User: The target is a halobacterial output domain-containing protein from Natrialbaceae, possibly just one domain of it.

Its sequence is: MAQTESVSVQVVRKVADCEGVDPAALQPPLQTVIDTDALDSLFRLGDETTHADGVVEFTYKGYPVTVDSTGRVDVAQPRASNDCTSGETTE

The starting minibinder is: MKVKEIKKEKATYTDEKGKSYNKLIVGIEKENGSTLRIDWPNDAKGVFDLDIEYDPEEDKATVEPKKGSDKERLKAIAKIVEKFIYSDN

Computed backbone of the complex, before any changes:
Amino acid sequence: MAQTESVSVQVVRKVADCEGVDPAALQPPLQTVIDTDALDSLFRLGDETTHADGVVEFTYKGYPVTVDSTGRVDVAQPRASNDCTSGETTE
Amino acid sequence: MKVKEIKKEKATYTDEKGKSYNKLIVGIEKENGSTLRIDWPNDAKGVFDLDIEYDPEEDKATVEPKKGSDKERLKAIAKIVEKFIYSDN
Repeated sequence: MAQTESVSVQVVRKVADCEGVDPAALQPPLQTVIDTDALDSLFRLGDETTHADGVVEFTYKGYPVTVDSTGRVDVAQPRASNDCTSGETTE
Repeated sequence: MKVKEIKKEKATYTDEKGKSYNKLIVGIEKENGSTLRIDWPNDAKGVFDLDIEYDPEEDKATVEPKKGSDKERLKAIAKIVEKFIYSDN
């Protein structure tokens, strides 16, 4: 497997997209909220069978964040606004 | 930020093919509404559980794999839970 973006980096990028800011400028840093090394290790340590069903959900800057069994990261809106900046517009 | 609620739950369930799973569920809610939830199944190899103690008066927690647990996944989960308890967010 080539260089794959870690779960923690994906969280930062997706939340920064929702905020409309550079990931490097995102405050507070994700690592003050959740142990990013442990999070990355949990999804890296599992092989295909061990992480197939696992889920971690947490709040970061008011955004509900879900990391699912495939290691994919979903960031939901904390309010009625429907869009993160990932190419969707209002319904 | 202070913890409002910590919940740990273990469940055993059987899928449609009759395979059994042990599942560890940890939930934390902060007073500001921030939450953490970890829902992690295990295929029943050995002990898969955490010891969680939280003292709200001192805002101090101990989170460790239960004695007899020797899984790296549990160590990672423990670190995640403990950090979230102490986080400002």

Where do they meet?

Model: All structures and binding effects here are computed, not measured. The binder's third strand pairs with the target strand running from Val55 to Thr59. The binder's helix covers a largely hydrophobic patch that includes target Val33, Ile34, Ala38, Leu39 and Leu42. Each mutant is made from, and compared with, the best binder so far, called the template.

User: Good or bad for binding: serine in place of both Met1 and Lys83? Met1 has no steady contact, while Lys83, in the helix, touches target Thr32, Ile34 and Asp35 and hydrogen-bonds to Gln31's backbone.

Model: Good, by prediction, and this becomes the template. Binder Ser83 stays against target Ile34 and Asp35 and hydrogen-bonds to the latter's backbone. A short polar side chain may fit well here, though neither mutation is tested alone.

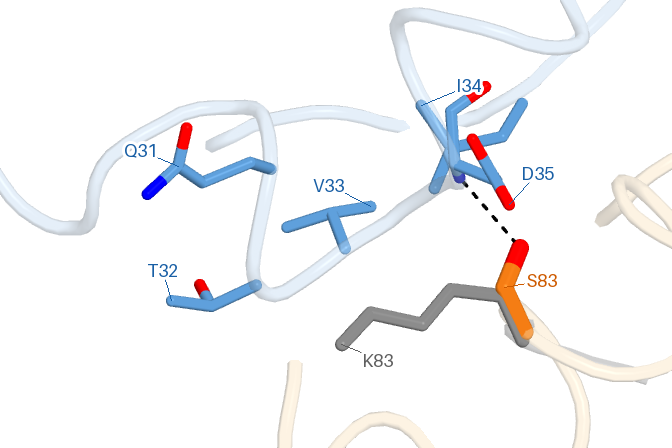
Serine in place of Lys83 beside target Gln31 to Asp35, with the old side chain gray, the new orange and the target blue. Dashes in these pictures mark polar contacts in a single prediction; the description keeps to bonds found in a majority of the models.

User: Is binding worse with asparagine in place of both Ser34, which rests on target Thr59, and Asp88, which grazes target Thr32?

Model: No, it is predicted to be equivalent, so the template stays. Both contacts persist, suggesting these polar residues are interchangeable. Binder Asn89 also reaches target Pro28 and Thr32, without evident benefit.

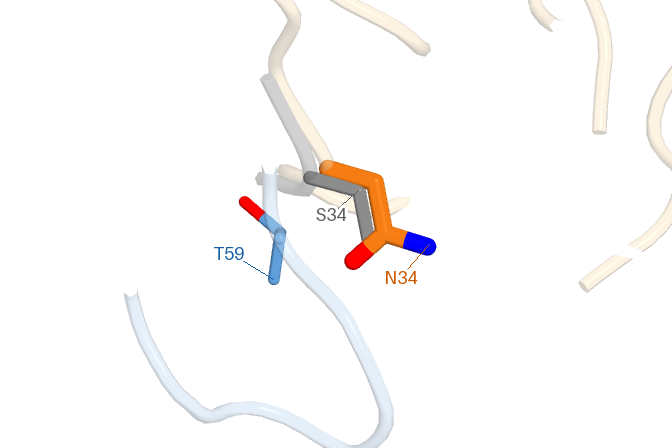
Asparagine in place of Ser34, beside target Thr59.

User: Tell me if aspartate in place of Glu53 and leucine in place of Ala76 compromise binding. Only Ala76, in the helix, contacts the target, at Leu42.

Model: No, predicted binding is intact, and the template is unchanged. Binder Leu76 spans target Ala38, Ser41, Leu42 and Leu45, but the wider coverage brings this pair no clear gain.

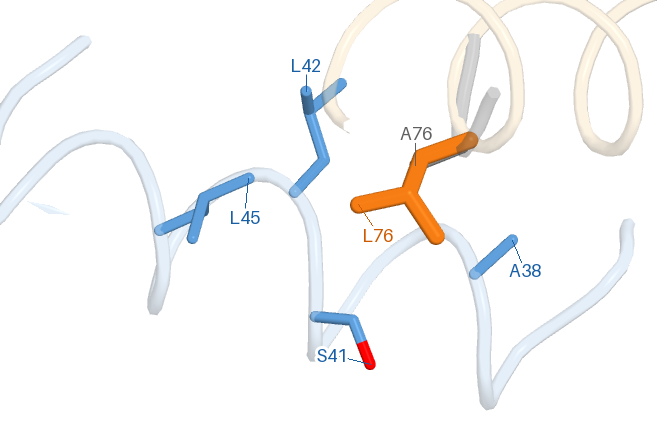
Leucine in place of Ala76, with target Ala38, Ser41, Leu42 and Leu45.

User: How does a mutant rank with tyrosine in place of Glu58, outside the interface, and alanine in place of Ser87, a loop residue touching target Val33?

Model: Level with the template in the predictions, so it is not kept. Binder Ala87 still meets target Val33, a contact that apparently needs no hydroxyl.

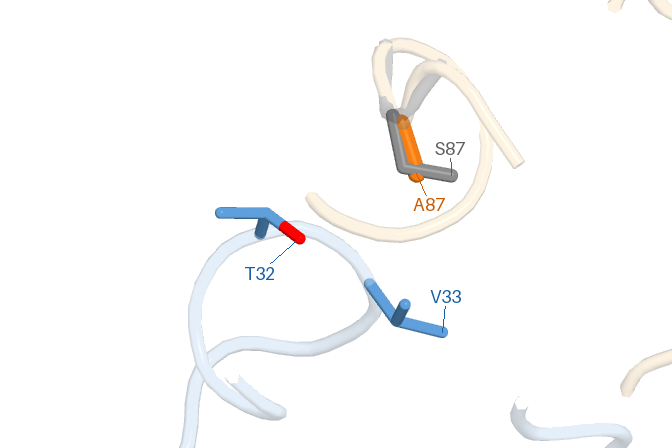
Alanine in place of Ser87, near target Thr32 and Val33.

User: Good or bad: asparagine in place of Asp15, Tyr21 and Pro41, plus tryptophan in place of Ile80? The first two lack steady contacts. Pro41 lies against target Ala52 to Gly54, and Ile80 against target Ile34, Ala38, Leu39 and Leu42.

Model: Bad for predicted binding, so the template stands. Binder Asn41 forms a backbone hydrogen bond with target Asp53. Trp80 trades target Ala38 and Leu42 for Val56 and Phe58, and other binder helix residues lose contacts. The bulky ring may displace the helix, but the other mutations could contribute.

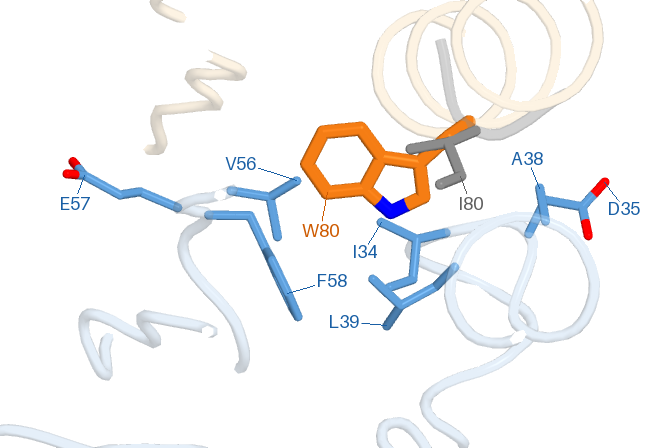
Tryptophan in place of Ile80, among target Ile34, Ala38, Leu39, Val56 and Phe58.

User: Is binding worse with leucine in place of Glu72 and proline in place of Arg73, both in the helix? Glu72 brushes target Leu45, while Arg73 touches target Leu42 and hydrogen-bonds to Thr49.

Model: No, it is modelled as equivalent, and neither is kept. Binder Leu72 settles against target Leu45, while Pro73 loses the hydrogen bond and only skims target Leu42 and Leu45. A hydrophobic gain may offset that loss.

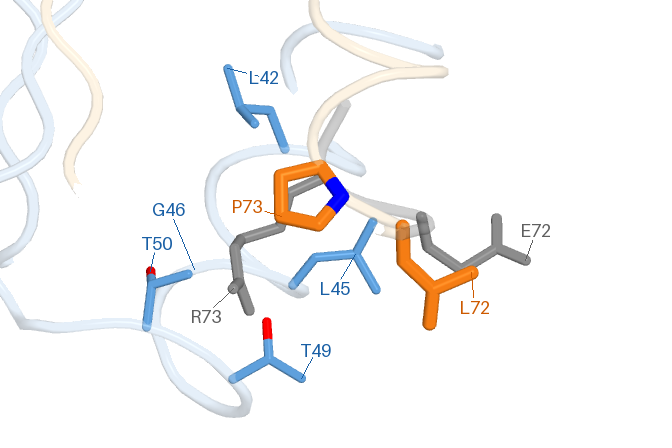
Proline in place of Arg73 and leucine in place of Glu72, near target Leu42, Leu45 and Thr49.

User: Tell me if binding suffers with leucine in place of Tyr13, isoleucine in place of Leu36, tryptophan in place of Pro41 and methionine in place of Ile77. Tyr13 has no steady contact, Leu36 grazes target Ile34 and Val56 to Phe58, Pro41 meets target Ala52 to Gly54, and Ile77 touches target Leu42.

Model: No, computed binding holds, and the template remains. Binder Ile36 rests on target Val56 and Phe58, Trp41 makes a backbone hydrogen bond with target Asp53, and Met77 keeps target Leu42. Staying hydrophobic at 36 and 77 probably preserves the fit.

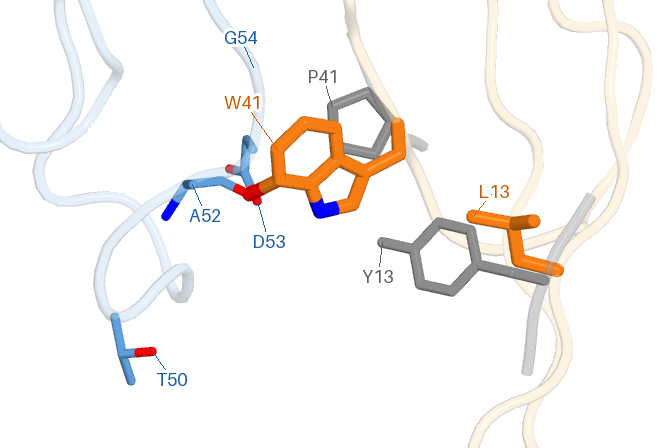
Tryptophan in place of Pro41 and leucine in place of Tyr13, with target Ala52 to Gly54.

User: Where would you rank histidine in place of Lys23, methionine in place of Trp40, threonine in place of Asp43 and tyrosine in place of Arg73? Lys23 brushes target Asp53, and Asp43 has no steady partner. Trp40 covers target Leu42, Phe43 and Gly54 to Val56, while Arg73 contacts target Leu42 and Thr49.

Model: Level in predicted binding, so nothing carries forward. Binder His23 meets target Asp53, Thr43 grazes target Thr49, and Tyr73 keeps only target Leu42. Met40 loses target Phe43 and Val56, but may retain enough hydrophobic contact to serve.

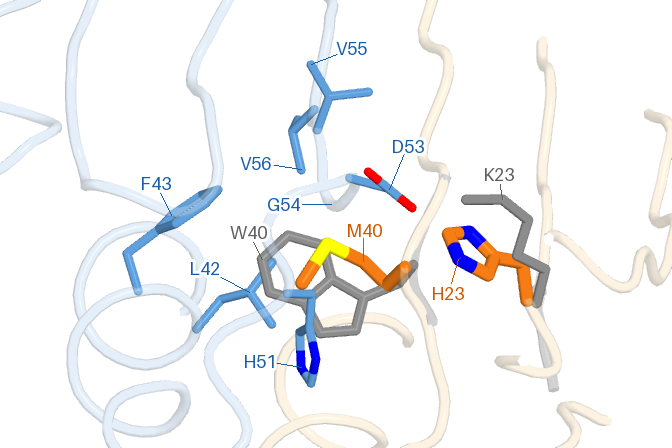
Methionine in place of Trp40 and histidine in place of Lys23, with target Leu42, Phe43 and Asp53 to Val56.

User: Good or bad: arginine in place of Glu9, isoleucine in place of Val26 and Val47, and alanine in place of Ser87? Only Ser87 touches the target, at Val33.

Model: Neither, as modelled, and the template stays. Alanine again preserves that contact, and the rest remain off the interface, which probably explains the indifference.

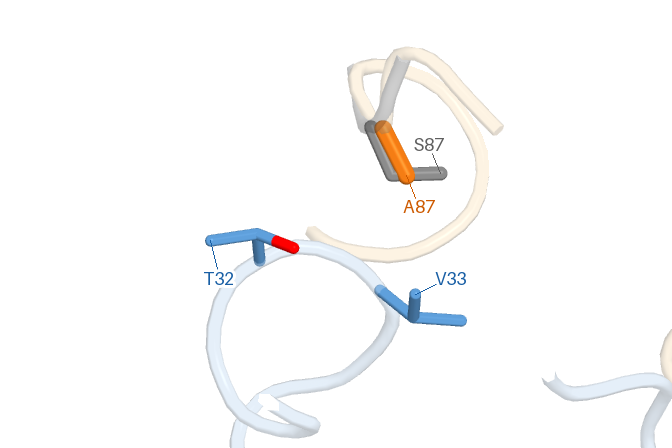
Alanine in place of Ser87, beside target Thr32 and Val33.

User: Is binding worse with serine in place of Lys23, which skims target Asp53, and threonine in place of Ser34, next to target Thr59?

Model: No, it is expected to match the template, which stays. Binder Thr34 keeps its contact and Ser23 has none, so the lysine's light touch seems dispensable.

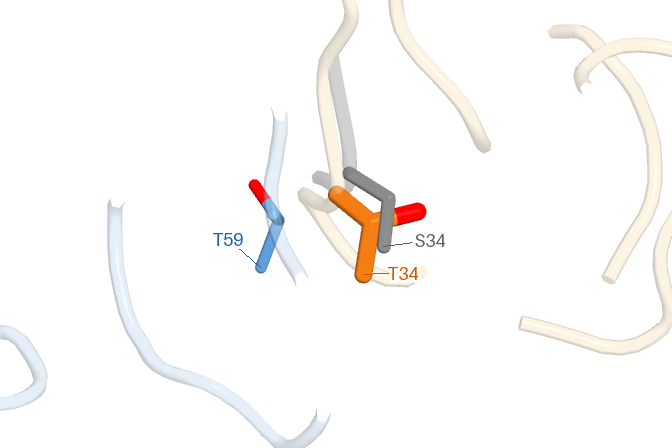
Threonine in place of Ser34, beside target Thr59.

User: Tell me if binding is compromised by valine in place of Lys7, proline in place of Ser20, leucine in place of Ala76 and lysine in place of Glu82. Only Ala76 has a steady contact, with target Leu42.

Model: It isn't; predicted binding strengthens, and this becomes the template. Binder Leu76 covers target Ala38, Ser41 and Leu42, and binder Glu72 now leans on target Leu45. The other new residues make no steady contact. Leucine plausibly fills space between the helices, but it brought no clear gain in the earlier pair, so it cannot take sole credit.

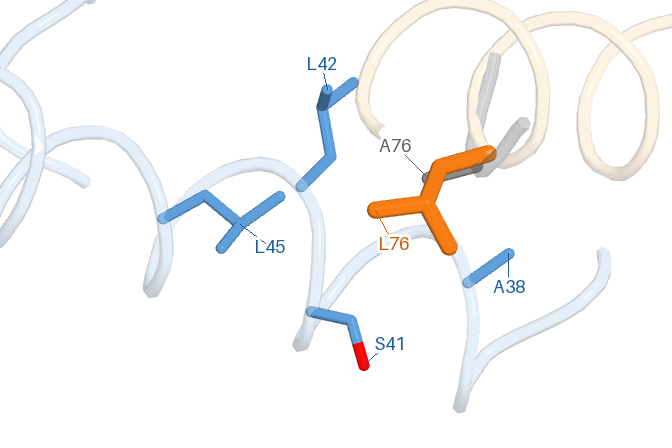
Leucine in place of Ala76, facing target Ala38, Ser41, Leu42 and Leu45.

User: How do arginine in place of Lys2 and isoleucine in place of Val26 rank? Neither position contacts the target.

Model: Level with the template, by prediction, and they are not kept. Both mutations are conservative and stay outside the interface.

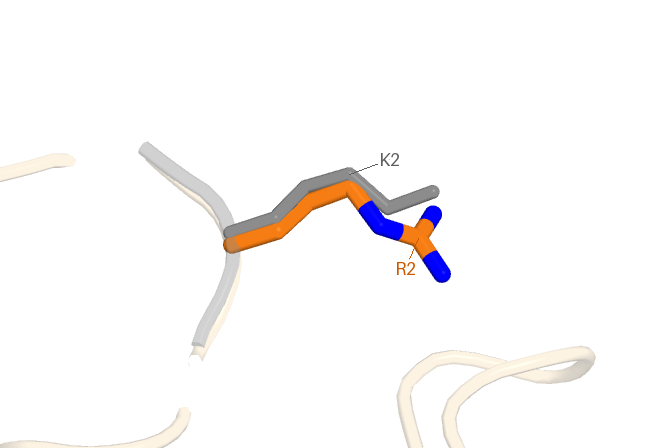
Arginine in place of Lys2, with no target residue close enough to draw.

User: Good or bad: asparagine in place of both Ser34, against target Thr59, and Gly46, a loop residue without a steady contact?

Model: Neither, the predictions say, so the template holds. Binder Asn34 keeps target Thr59, Asn46 brushes target Glu48, and binder Arg73 forms a salt bridge with that glutamate. Competition from water may limit the bridge's value.

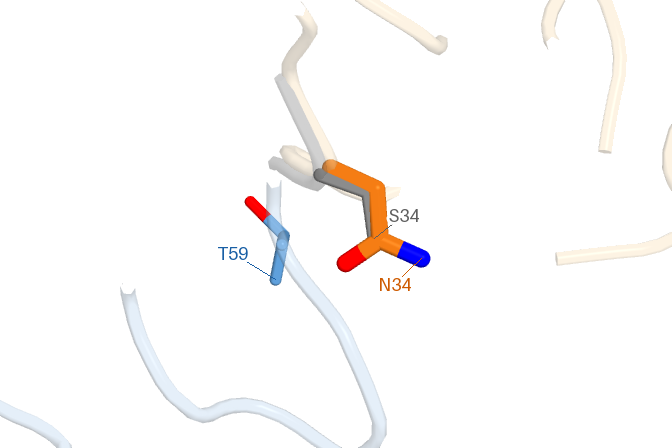
Asparagine in place of Ser34, next to target Thr59.

User: Is binding worse with alanine in place of Pro41 and lysine in place of Arg73? In this template, Pro41 touches target Asp53 and Gly54, while Arg73 lies along target Leu42 and Leu45 and hydrogen-bonds to Thr49.

Model: No, it is computed to be equivalent, and the template stays. Binder Ala41, which has the amide hydrogen proline lacks, bonds to the backbone of target Asp53, and Lys73 forms a salt bridge with the same residue. These may simply balance the contacts lost.

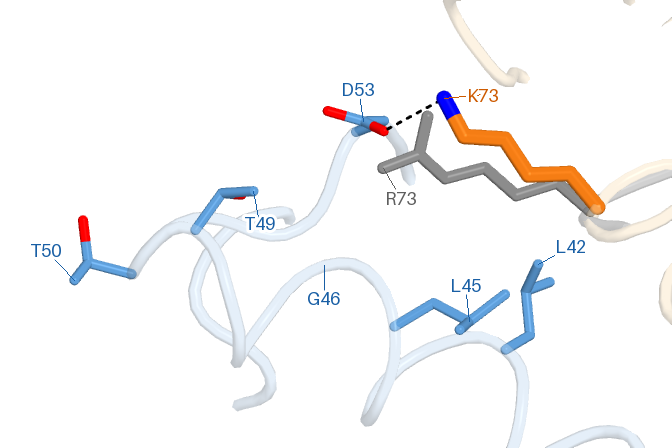
Lysine in place of Arg73, with target Leu42, Leu45, Thr49 and Asp53.

User: Tell me if valine in place of Thr35 and alanine in place of Leu76 weaken binding. Thr35 hydrogen-bonds to target Thr59 through backbone and side chain, and Leu76 covers target Ala38, Ser41 and Leu42.

Model: No, predicted binding is intact, though the template is retained. Binder Val35 keeps the backbone bonds, suggesting they matter more than the hydroxyl. Ala76 touches only target Leu42, casting further doubt on leucine as the sole source of the earlier gain.

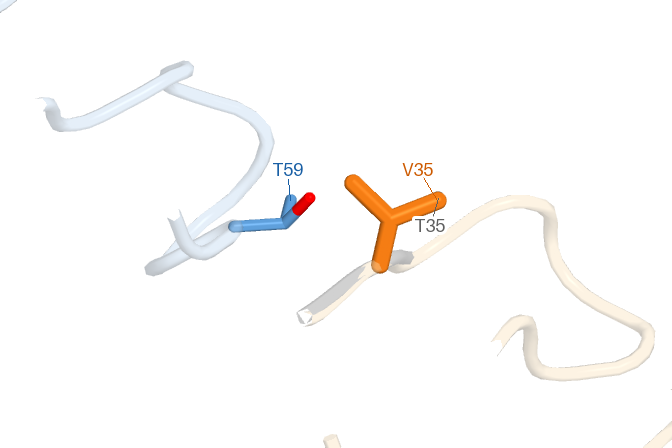
Valine in place of Thr35, beside target Thr59.

User: How should I rank lysine in place of Arg37 and Arg73, threonine in place of Ile38 and proline in place of Asp88? Arg37 pairs with target Glu57, Ile38 rests on target Val56, Arg73 meets target Leu42, Leu45 and Thr49, and Asp88 grazes target Thr32.

Model: Below the template in predicted binding, so the mutant is dropped. Binder Lys37 keeps only its backbone bond, Lys73 switches to a salt bridge with target Asp47, and Pro88 still grazes target Thr32. Thr38 brings a polar hydroxyl toward hydrophobic target Val56. That is a plausible but unisolated cause, given that Lys73 was tolerated before.

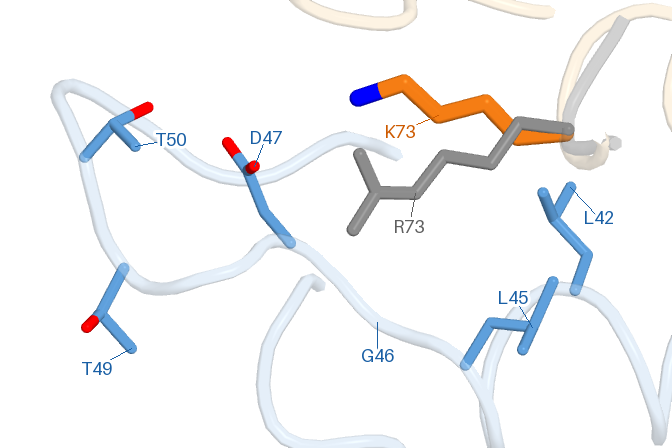
Lysine in place of Arg73, with target Leu42, Leu45, Asp47 and Thr49.

User: Good or bad: glutamine in place of Arg37, valine in place of Ile38, tyrosine in place of Asp39 and leucine in place of Phe84? They contact target Glu57, Val56, Val55 and Val33, respectively.

Model: Bad, with a large predicted loss, and the template stays. Binder Gln37 and Tyr39 keep their backbone bonds, the tyrosine also leans on target Val55, and Val38 still meets target Val56. Leu84 shifts to target Ile34, and the hold on target Thr59 loosens. Smaller side chains at 38 and 84 may fill the interface less well, though no single mutation can be blamed.

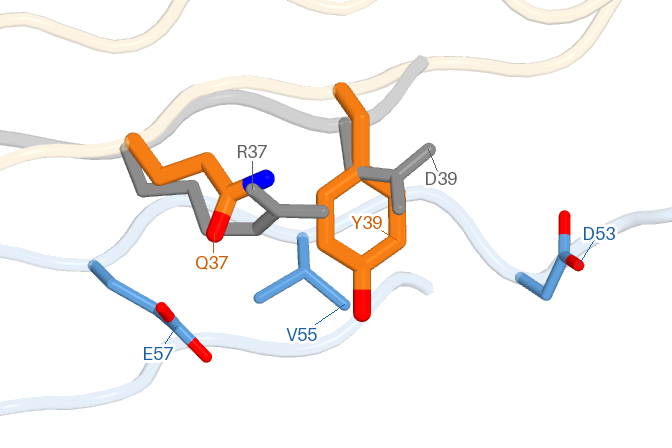
Tyrosine in place of Asp39 and glutamine in place of Arg37, with target Asp53, Val55 and Glu57.

User: Is binding worse with histidine in place of Leu36 and phenylalanine in place of Ser83? Leu36 skims target Ile34 and Val56 to Phe58, while Ser83 touches target Ile34 and hydrogen-bonds to Asp35.

Model: Yes, it is predicted to be far worse, and neither is kept. Binder His36 brushes target Glu57 to Thr59, and Phe83 spreads over target Thr32 to Asp35 without the hydrogen bond. Binder Thr35 also loses its backbone pairing with target Thr59. A polar ring at 36, bulk at 83, or both may pry that end of the strand away.

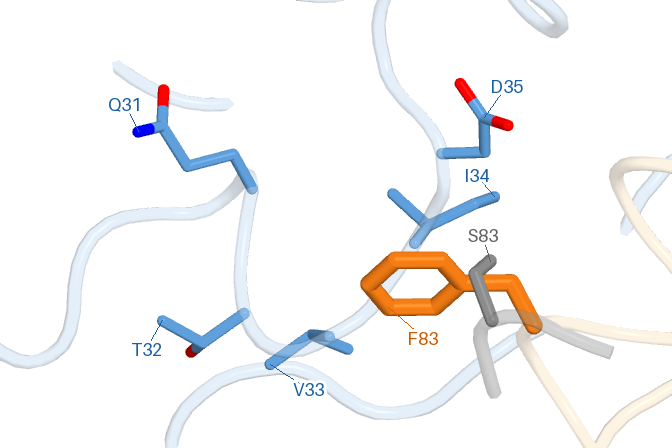
Phenylalanine in place of Ser83, beside target Gln31 to Asp35.

User: Which design is best overall, and what does this target want?

Model: The best predicted binder is: SKVKEIVKEKATYTDEKGKPYNKLIVGIEKENGSTLRIDWPNDAKGVFDLDIEYDPEEDKATVEPKKGSDKERLKLIAKIVKSFIYSDN

It ranks above the start and carries Ser1, Val7, Pro20, Leu76, Lys82 and Ser83.

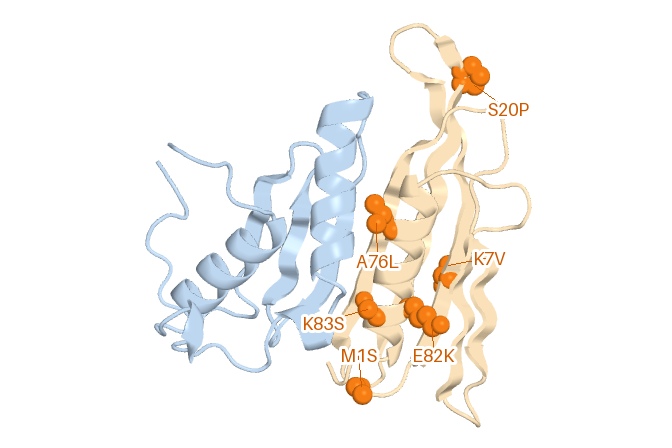
The final complex, with the target pale blue, the binder pale orange and side chains that differ from the start as orange spheres.

The predictions favor a binder strand whose backbone at 35, 37 and 39 pairs with target Thr59, Glu57 and Val55. Beside it, they favor hydrophobic binder side chains: Ile38 on target Val56, tryptophan or methionine at 40 near target Leu42, and Ile77, Ile80 and Phe84 over the target's helical patch. Leucine fits at 76, though it appears optional, and small, polar serine suits 83. Binder positions 34, 73 and 87 tolerate alternatives, and extra peripheral contacts bring little.

The warnings all come from combined mutations, so each is tentative. The predictions favor avoiding polar residues at binder positions 36 and 38, large aromatic rings at 80 and 83, and reworking 37 to 39 while shrinking Phe84.